Biochemist: The target is the Novel toxin 10 domain-containing protein from Pseudomonadota.

Target sequence: MTKSELPSTLVRVVTGDVDLTTLGAPGAIDFFVTTPESIVEMNSLEISKALAIPESSTGYTIIEFSAPKSGIASPVFRSNPGFVGKGITAGGASEFVIPNQPIPLGAIIRKVR

Starting minibinder: QYPKADVTIELEKDPDYPNRFELTGIFPDGKVVSVQIAIYDPKNRKPAPGGYGLGGPDDPNAKPLTLEEAKALVEENRDDMADFLQDQLAAQ

Predicted complex (target, then binder):
Amino acid sequence: MTKSELPSTLVRVVTGDVDLTTLGAPGAIDFFVTTPESIVEMNSLEISKALAIPESSTGYTIIEFSAPKSGIASPVFRSNPGFVGKGITAGGASEFVIPNQPIPLGAIIRKVR
Amino acid sequence: QYPKADVTIELEKDPDYPNRFELTGIFPDGKVVSVQIAIYDPKNRKPAPGGYGLGGPDDPNAKPLTLEEAKALVEENRDDMADFLQDQLAAQ
């Protein structure tokens, strides 16, 4: 039996320009992440479609960081009951959740419009 | 590939995380795959303020499910779970 490889790098994408003290929403247990490959070279409209998140006229903040060694899970039963398998959003991007945490030291933060 | 009805599906609660479960698929030829999943109650979800929370994580009001509640959701969506497990097996 060969174990599946988990991603080594994760990406948190947020809309709005809120305080970024934590990777997830304040008070949330988990937060949604994707992989760098899922959004490579995408503009904001493409990101919205790939991640199945609301369009943002001001774009997105992208936080890239090293994946934690534990707690990575596949989210199921989102508000849309059609999950597409393999931990993929309706737009085809990889999706995972991890426990909420402060922004890791060494995270790379960039903006996409 | 296996018929969806031929996958045996088991679910166990993760002892360390409140909304984590180990989903296991057992296939007719004896192959086994396990994957950690996070389960969110679709009926009570609201998007988190500030964007990326539609129907999933980032919900500060998320309520952890009991194992019994999680098993019921898995059974209600058995075909999707079997497909998910088959896809996980194929990815190994």

All structures and binding effects here are computed, with no experimental measurements behind them.

What do I39W and Y40R do in the binder's third strand?

Structural biologist: Predicted binding is reduced, so the starting design remains the template. Trp39 keeps isoleucine's contacts with target Val76 and Phe77. Arg40 trades tyrosine's hydrogen bond to target Asp30 and contact with Pro75 for Phe32, and the binder shifts. Either substitution could be responsible.

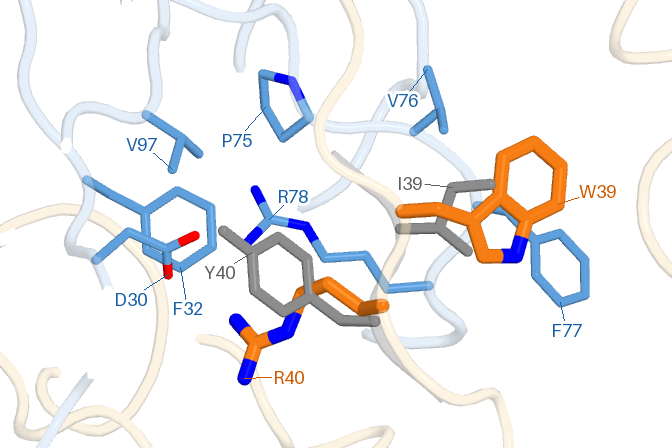
Y40R and I39W, with old side chains gray, new ones orange, and target residues including Asp30, Phe32 and Phe77 blue. In every panel, a dashed line is a polar contact in that particular model; the description keeps to bonds found in a majority of the models.

Biochemist: What about F84M and Q88K in the helix?

Structural biologist: They are predicted to be harmless, but are not kept. Met84 retains target Lys86 and exchanges Ser74 for Val76, while binder Asp83 gains a salt bridge to that lysine. Binder position 88 stays peripheral.

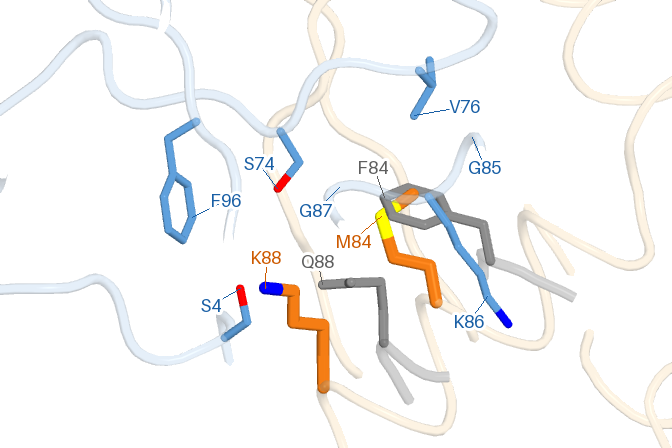
F84M and Q88K with target Ser74, Val76 and Lys86.

Biochemist: And Y52L, Q88K and Q92N together?

Structural biologist: Predicted binding is sharply reduced. In the template, loop residue Tyr52 touches target Arg12, Val13, Phe32 and Ile53, and binder Gln92 meets target Thr2. The variant cannot be placed reliably, so there are no new contacts to explain the loss.

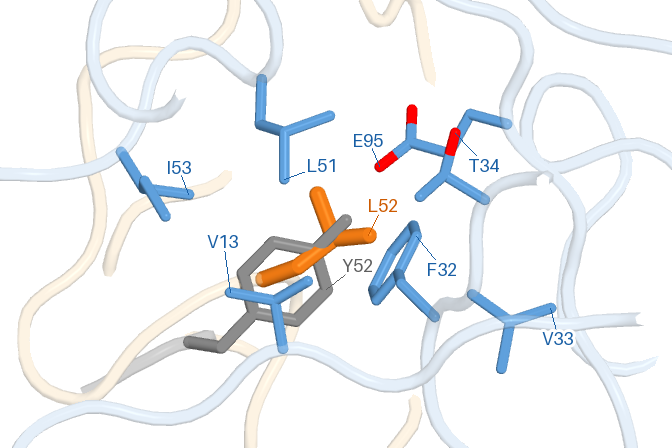
Y52L with target Val13, Phe32 and Ile53.

Biochemist: How do K31R, S34P and I37L fare in the third strand?

Structural biologist: This design outperforms the template in silico and replaces it. Leu37 rests against target Val76 as isoleucine does, and binder positions 31 and 34 make no lasting target contact before or after. The contacts leave the gain unexplained.

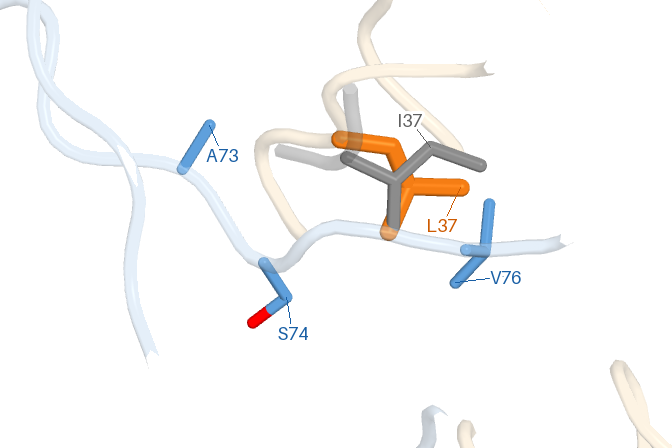
I37L with target Ala73, Ser74 and Val76.

Biochemist: On that template, what comes of R20G, Y40F and D80Y?

Structural biologist: Predicted binding is essentially unchanged, and the template stays. Gly20 gives up arginine's salt bridge to target Asp30. Phe40 lacks the hydroxyl that bonds to the same aspartate, but its ring still meets target Pro75 and Arg78. Tyr80 newly reaches target Val76, Phe77 and Lys86, and binder Tyr17 picks up target Asp30, so gains may offset losses.

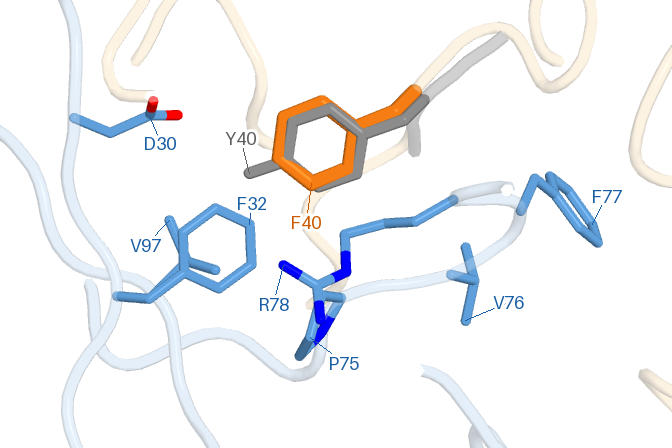
Y40F with target Asp30, Pro75 and Arg78.

Biochemist: What about the loop substitutions R45T and Y52R?

Structural biologist: The modelled interaction holds about level, and neither is kept. Thr45, like arginine, hydrogen-bonds to target Ser79. Tyr52 in this template lies against a different patch, around target Val18 and Leu20, while Arg52 only grazes the target. That ring seems dispensable.

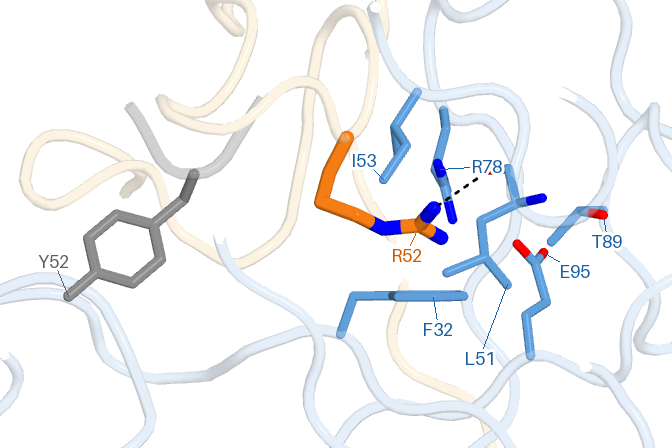
Y52R with target Ile53 and Arg78, the old binder overlaid on the new pose.

Biochemist: And N44V, Y52E, L73M and A91L?

Structural biologist: These too are predicted to be harmless, with no change of template. Binder positions 44, 52 and 91 lose their contacts, while Met73 preserves leucine's contact with target Phe77. Binder Leu54 gains target Thr34 and Leu51, perhaps compensating.

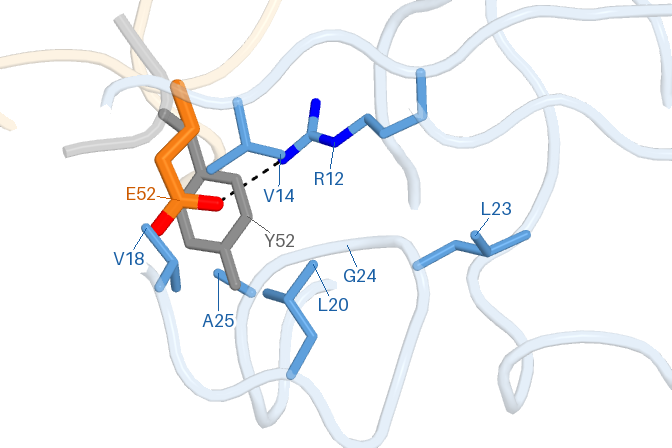
Y52E with target Val18, Leu20 and Ala25.

Biochemist: What happens with Q36H in the strand and A62E in a loop?

Structural biologist: Predicted binding is improved, and both carry forward. His36 keeps glutamine's backbone pairing with target Ser74 and contact with Ala73, while position 62 still only brushes target Ile29. Elsewhere, binder Pro57 loses contacts and Leu54 settles against target Val33 and Thr34. That rearrangement may matter, but neither substitution's own contacts explain the gain.

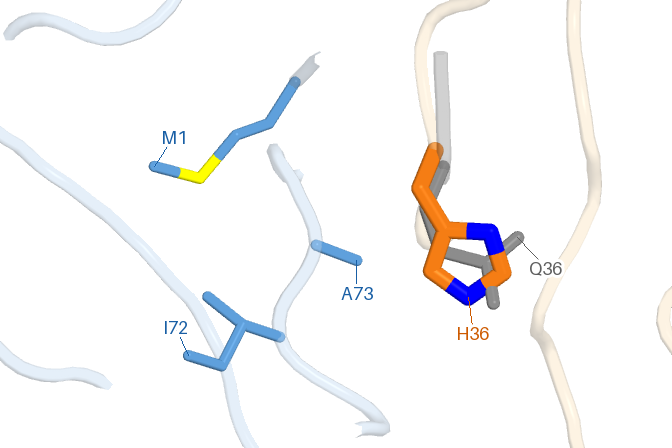
Q36H with target Ile72 and Ala73.

Biochemist: How does a round of L37Y, R45Y, V74I and M81I go?

Structural biologist: The modelled interaction gets much weaker. Tyr37 adds target Gly85 to leucine's contacts, but Tyr45 loses target Arg78 and Ile81 loses target Phe77; binder position 74 stays marginal. Binder Tyr40 also loses its backbone pairing with target Val76. A bulky ring at 37 may disturb the strand, though the substitutions cannot be separated.

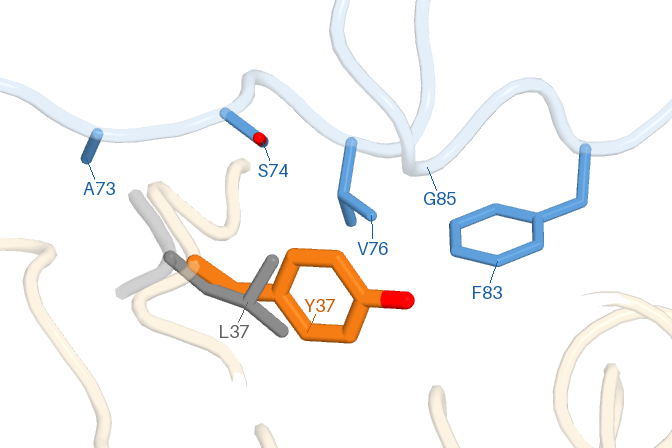
L37Y with target Ser74, Val76 and Gly85.

Biochemist: What about Y17L in a loop with A38N in the strand?

Structural biologist: That pair is expected to reduce affinity greatly. Leu17 loses tyrosine's hydrogen bond to target Ser70 and contacts with Gly71 and Pro99. Ala38 pairs with the backbone of target Ser74 and Val76, whereas Asn38 bonds to target Ser79 in a different binding arrangement. Losing either anchor could account for it.

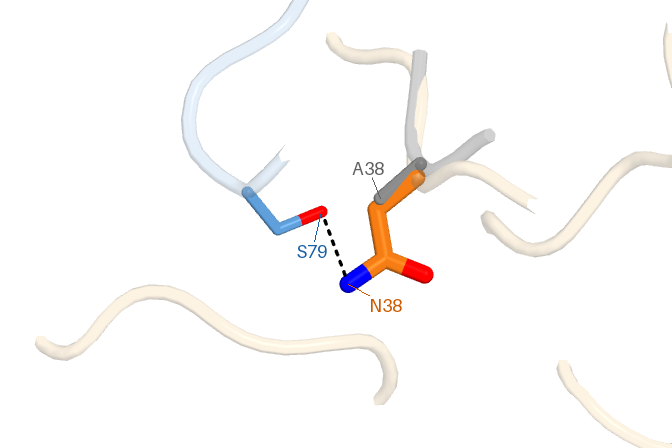
A38N with target Ser79, the old binder overlaid on the new pose.

Biochemist: And V35I, G56S, D58V and D80Q?

Structural biologist: The modelled interaction gets stronger, making this the template. Val58 surrenders aspartate's salt bridge to target Arg12, but the binder shifts and its Asp59 takes over. The loop gains backbone hydrogen bonds from Ser56 to target Arg12, Gly55 to target Val13, and Tyr52 to target Arg78. In the helix, Gln80 bonds to the backbone of target Val84 and leans on Lys86, while binder Ile35 stays peripheral. The added bonds plausibly help, though no substitution earns sole credit.

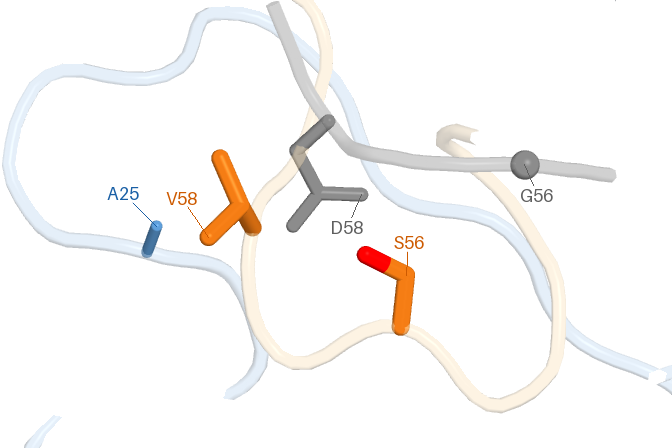
D58V and G56S with target Ala25, the old binder overlaid on the new pose.

Biochemist: What do I35V and L54V do?

Structural biologist: They are predicted to be harmful. Binder position 35 remains marginal, and Val54 reaches the same target residues as leucine: Phe32, Val33, Thr34, Leu51 and Glu95. However, binder Tyr52 loses its backbone bond to target Arg78. The shorter valine may fill this largely nonpolar patch less well.

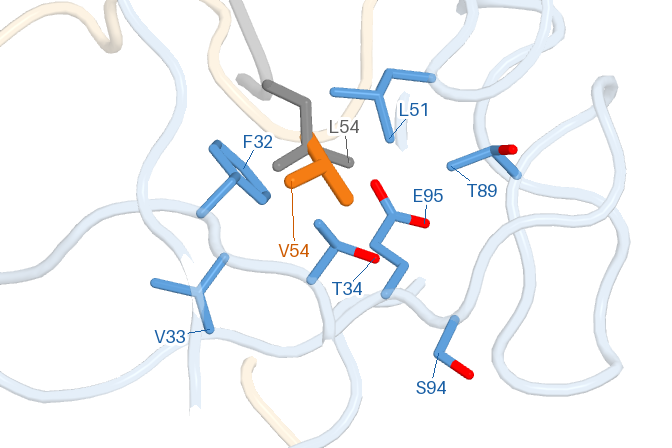
L54V with target Phe32, Thr34 and Leu51.

Biochemist: And L37I with L54A?

Structural biologist: This variant underperforms in silico. Ile37 still meets target Val76, but Ala54 hardly reaches leucine's patch. The binder shifts, losing the loop's backbone bonds to target Arg12, Val13 and Arg78. Both rounds suggest that Leu54 anchors the loop, although each includes a second substitution.

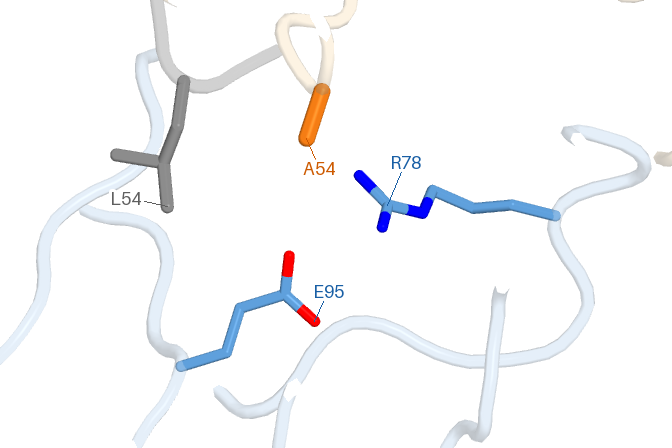
L54A with target Arg78 and Glu95, the old binder overlaid on the new pose.

Biochemist: How about N77D and F84Q in the helix?

Structural biologist: Predicted binding is greatly reduced. Binder Asp77 still touches target Phe77, but puts a charge beside its ring. Gln84 hydrogen-bonds to target Ser74 and keeps Lys86, yet loses phenylalanine's contact with Val76. Added polarity probably suits this hydrophobic surface poorly.

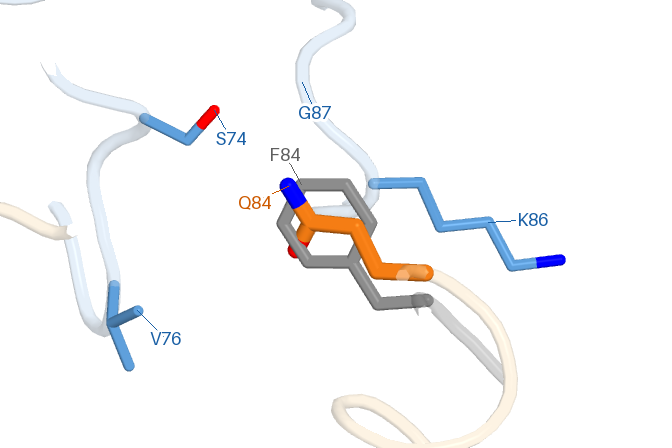
F84Q with target Ser74, Val76 and Lys86.

Biochemist: What follows from P42L and A91D?

Structural biologist: They are expected to reduce affinity. Loop residue Pro42 touches target Phe77, whereas Leu42 meets target Arg78 instead. Asp91, like alanine, only skims the target's N-terminus. Binder Ser56 also loses its bond to target Arg12. Proline's rigidity or its ring contact may be what is missed.

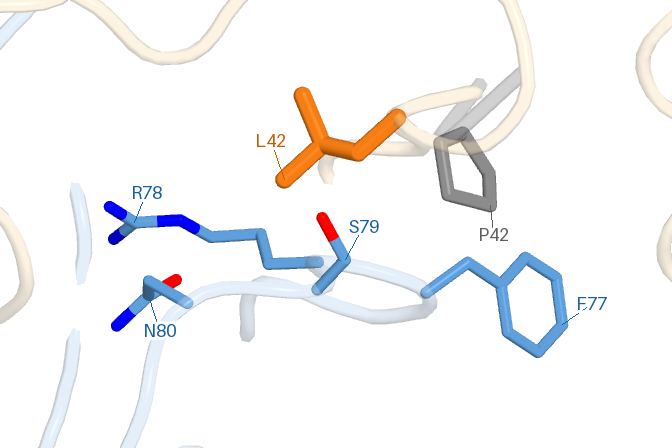
P42L with target Phe77 and Arg78.

Biochemist: And R20Y with A38V?

Structural biologist: The modelled interaction gets weaker. Tyr20 keeps the bond to target Gly71 but loses the Asp30 salt bridge. Val38 preserves strand pairing and adds target Val97, yet the binder shifts and its Leu54 leaves target Phe32 and Val33. Since the round containing R20G tolerates losing that bridge, added bulk at either position seems the likelier cause.

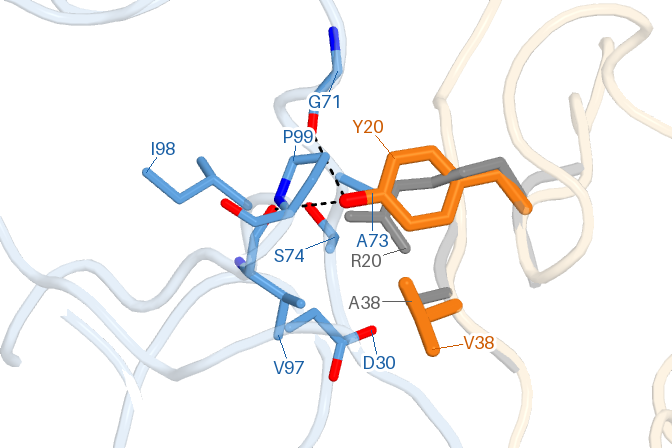
R20Y and A38V with target Asp30, Gly71 and Val97.

Biochemist: What about L37Y with F84M?

Structural biologist: Predicted binding is reduced. Tyr37 touches target Ser74 as well as Val76, while Met84 loses both and keeps only target Lys86. The binder loop's backbone bonds to target Arg12, Val13 and Arg78 disappear. F84M is tolerated in an earlier combination and both Tyr37 designs underperform, which points tentatively to the tyrosine.

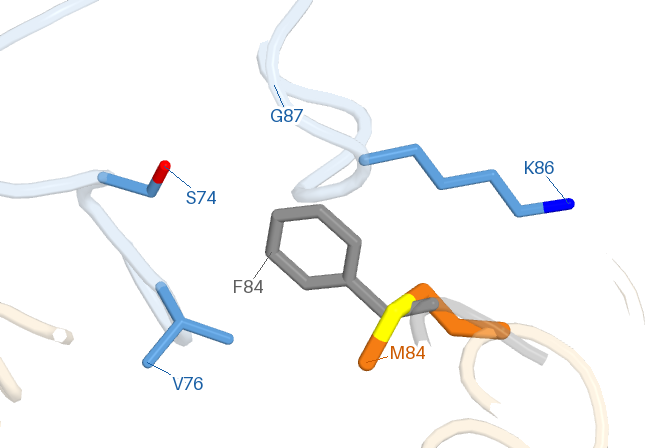
F84M with target Ser74, Val76 and Lys86.

Biochemist: Which design comes out best overall?

Structural biologist: The template from round eleven, carrying K31R, S34P, V35I, Q36H, I37L, G56S, D58V, A62E and D80Q. Its predicted binding is greatly improved over the start, and its interface is modelled with confidence.

Final sequence: QYPKADVTIELEKDPDYPNRFELTGIFPDGRVVPIHLAIYDPKNRKPAPGGYGLGSPVDPNEKPLTLEEAKALVEENRDQMADFLQDQLAAQ

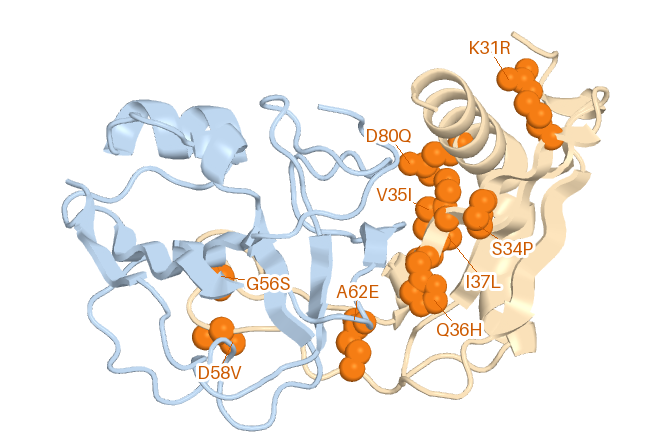
The whole final complex, with the target pale blue, the binder pale orange, and side chains that differ from the start as orange spheres.

Biochemist: So what does this target want from a binder?

Structural biologist: The predictions favor a strand whose positions 36, 38 and 40 pair with the backbone of target Ser74 and Val76, with leucine at binder position 37, a small alanine at 38 and an aromatic ring at 40. They also favor uncharged, mostly hydrophobic cover for target Val76 and Phe77, supplied by binder Ile39, Pro42, Leu73, Val74, Asn77, Met81 and Phe84.

In the adjoining loop, the preferred design seats Leu54 against target Phe32 and Leu51, makes backbone bonds through binder Gly55 and Ser56, and offers Asp59 to target Arg12. Binder Tyr17, Arg20, Gln80 and Asp87 add polar links to target Ser70, Asp30, Val84 and Lys86, respectively.

The predictions disfavor combinations that enlarge binder positions 37 to 39, shorten Leu54, replace Pro42 or Tyr17, or make the helix more polar at 77 and 84. Because every round changes several residues, each of these single-position preferences remains an inference.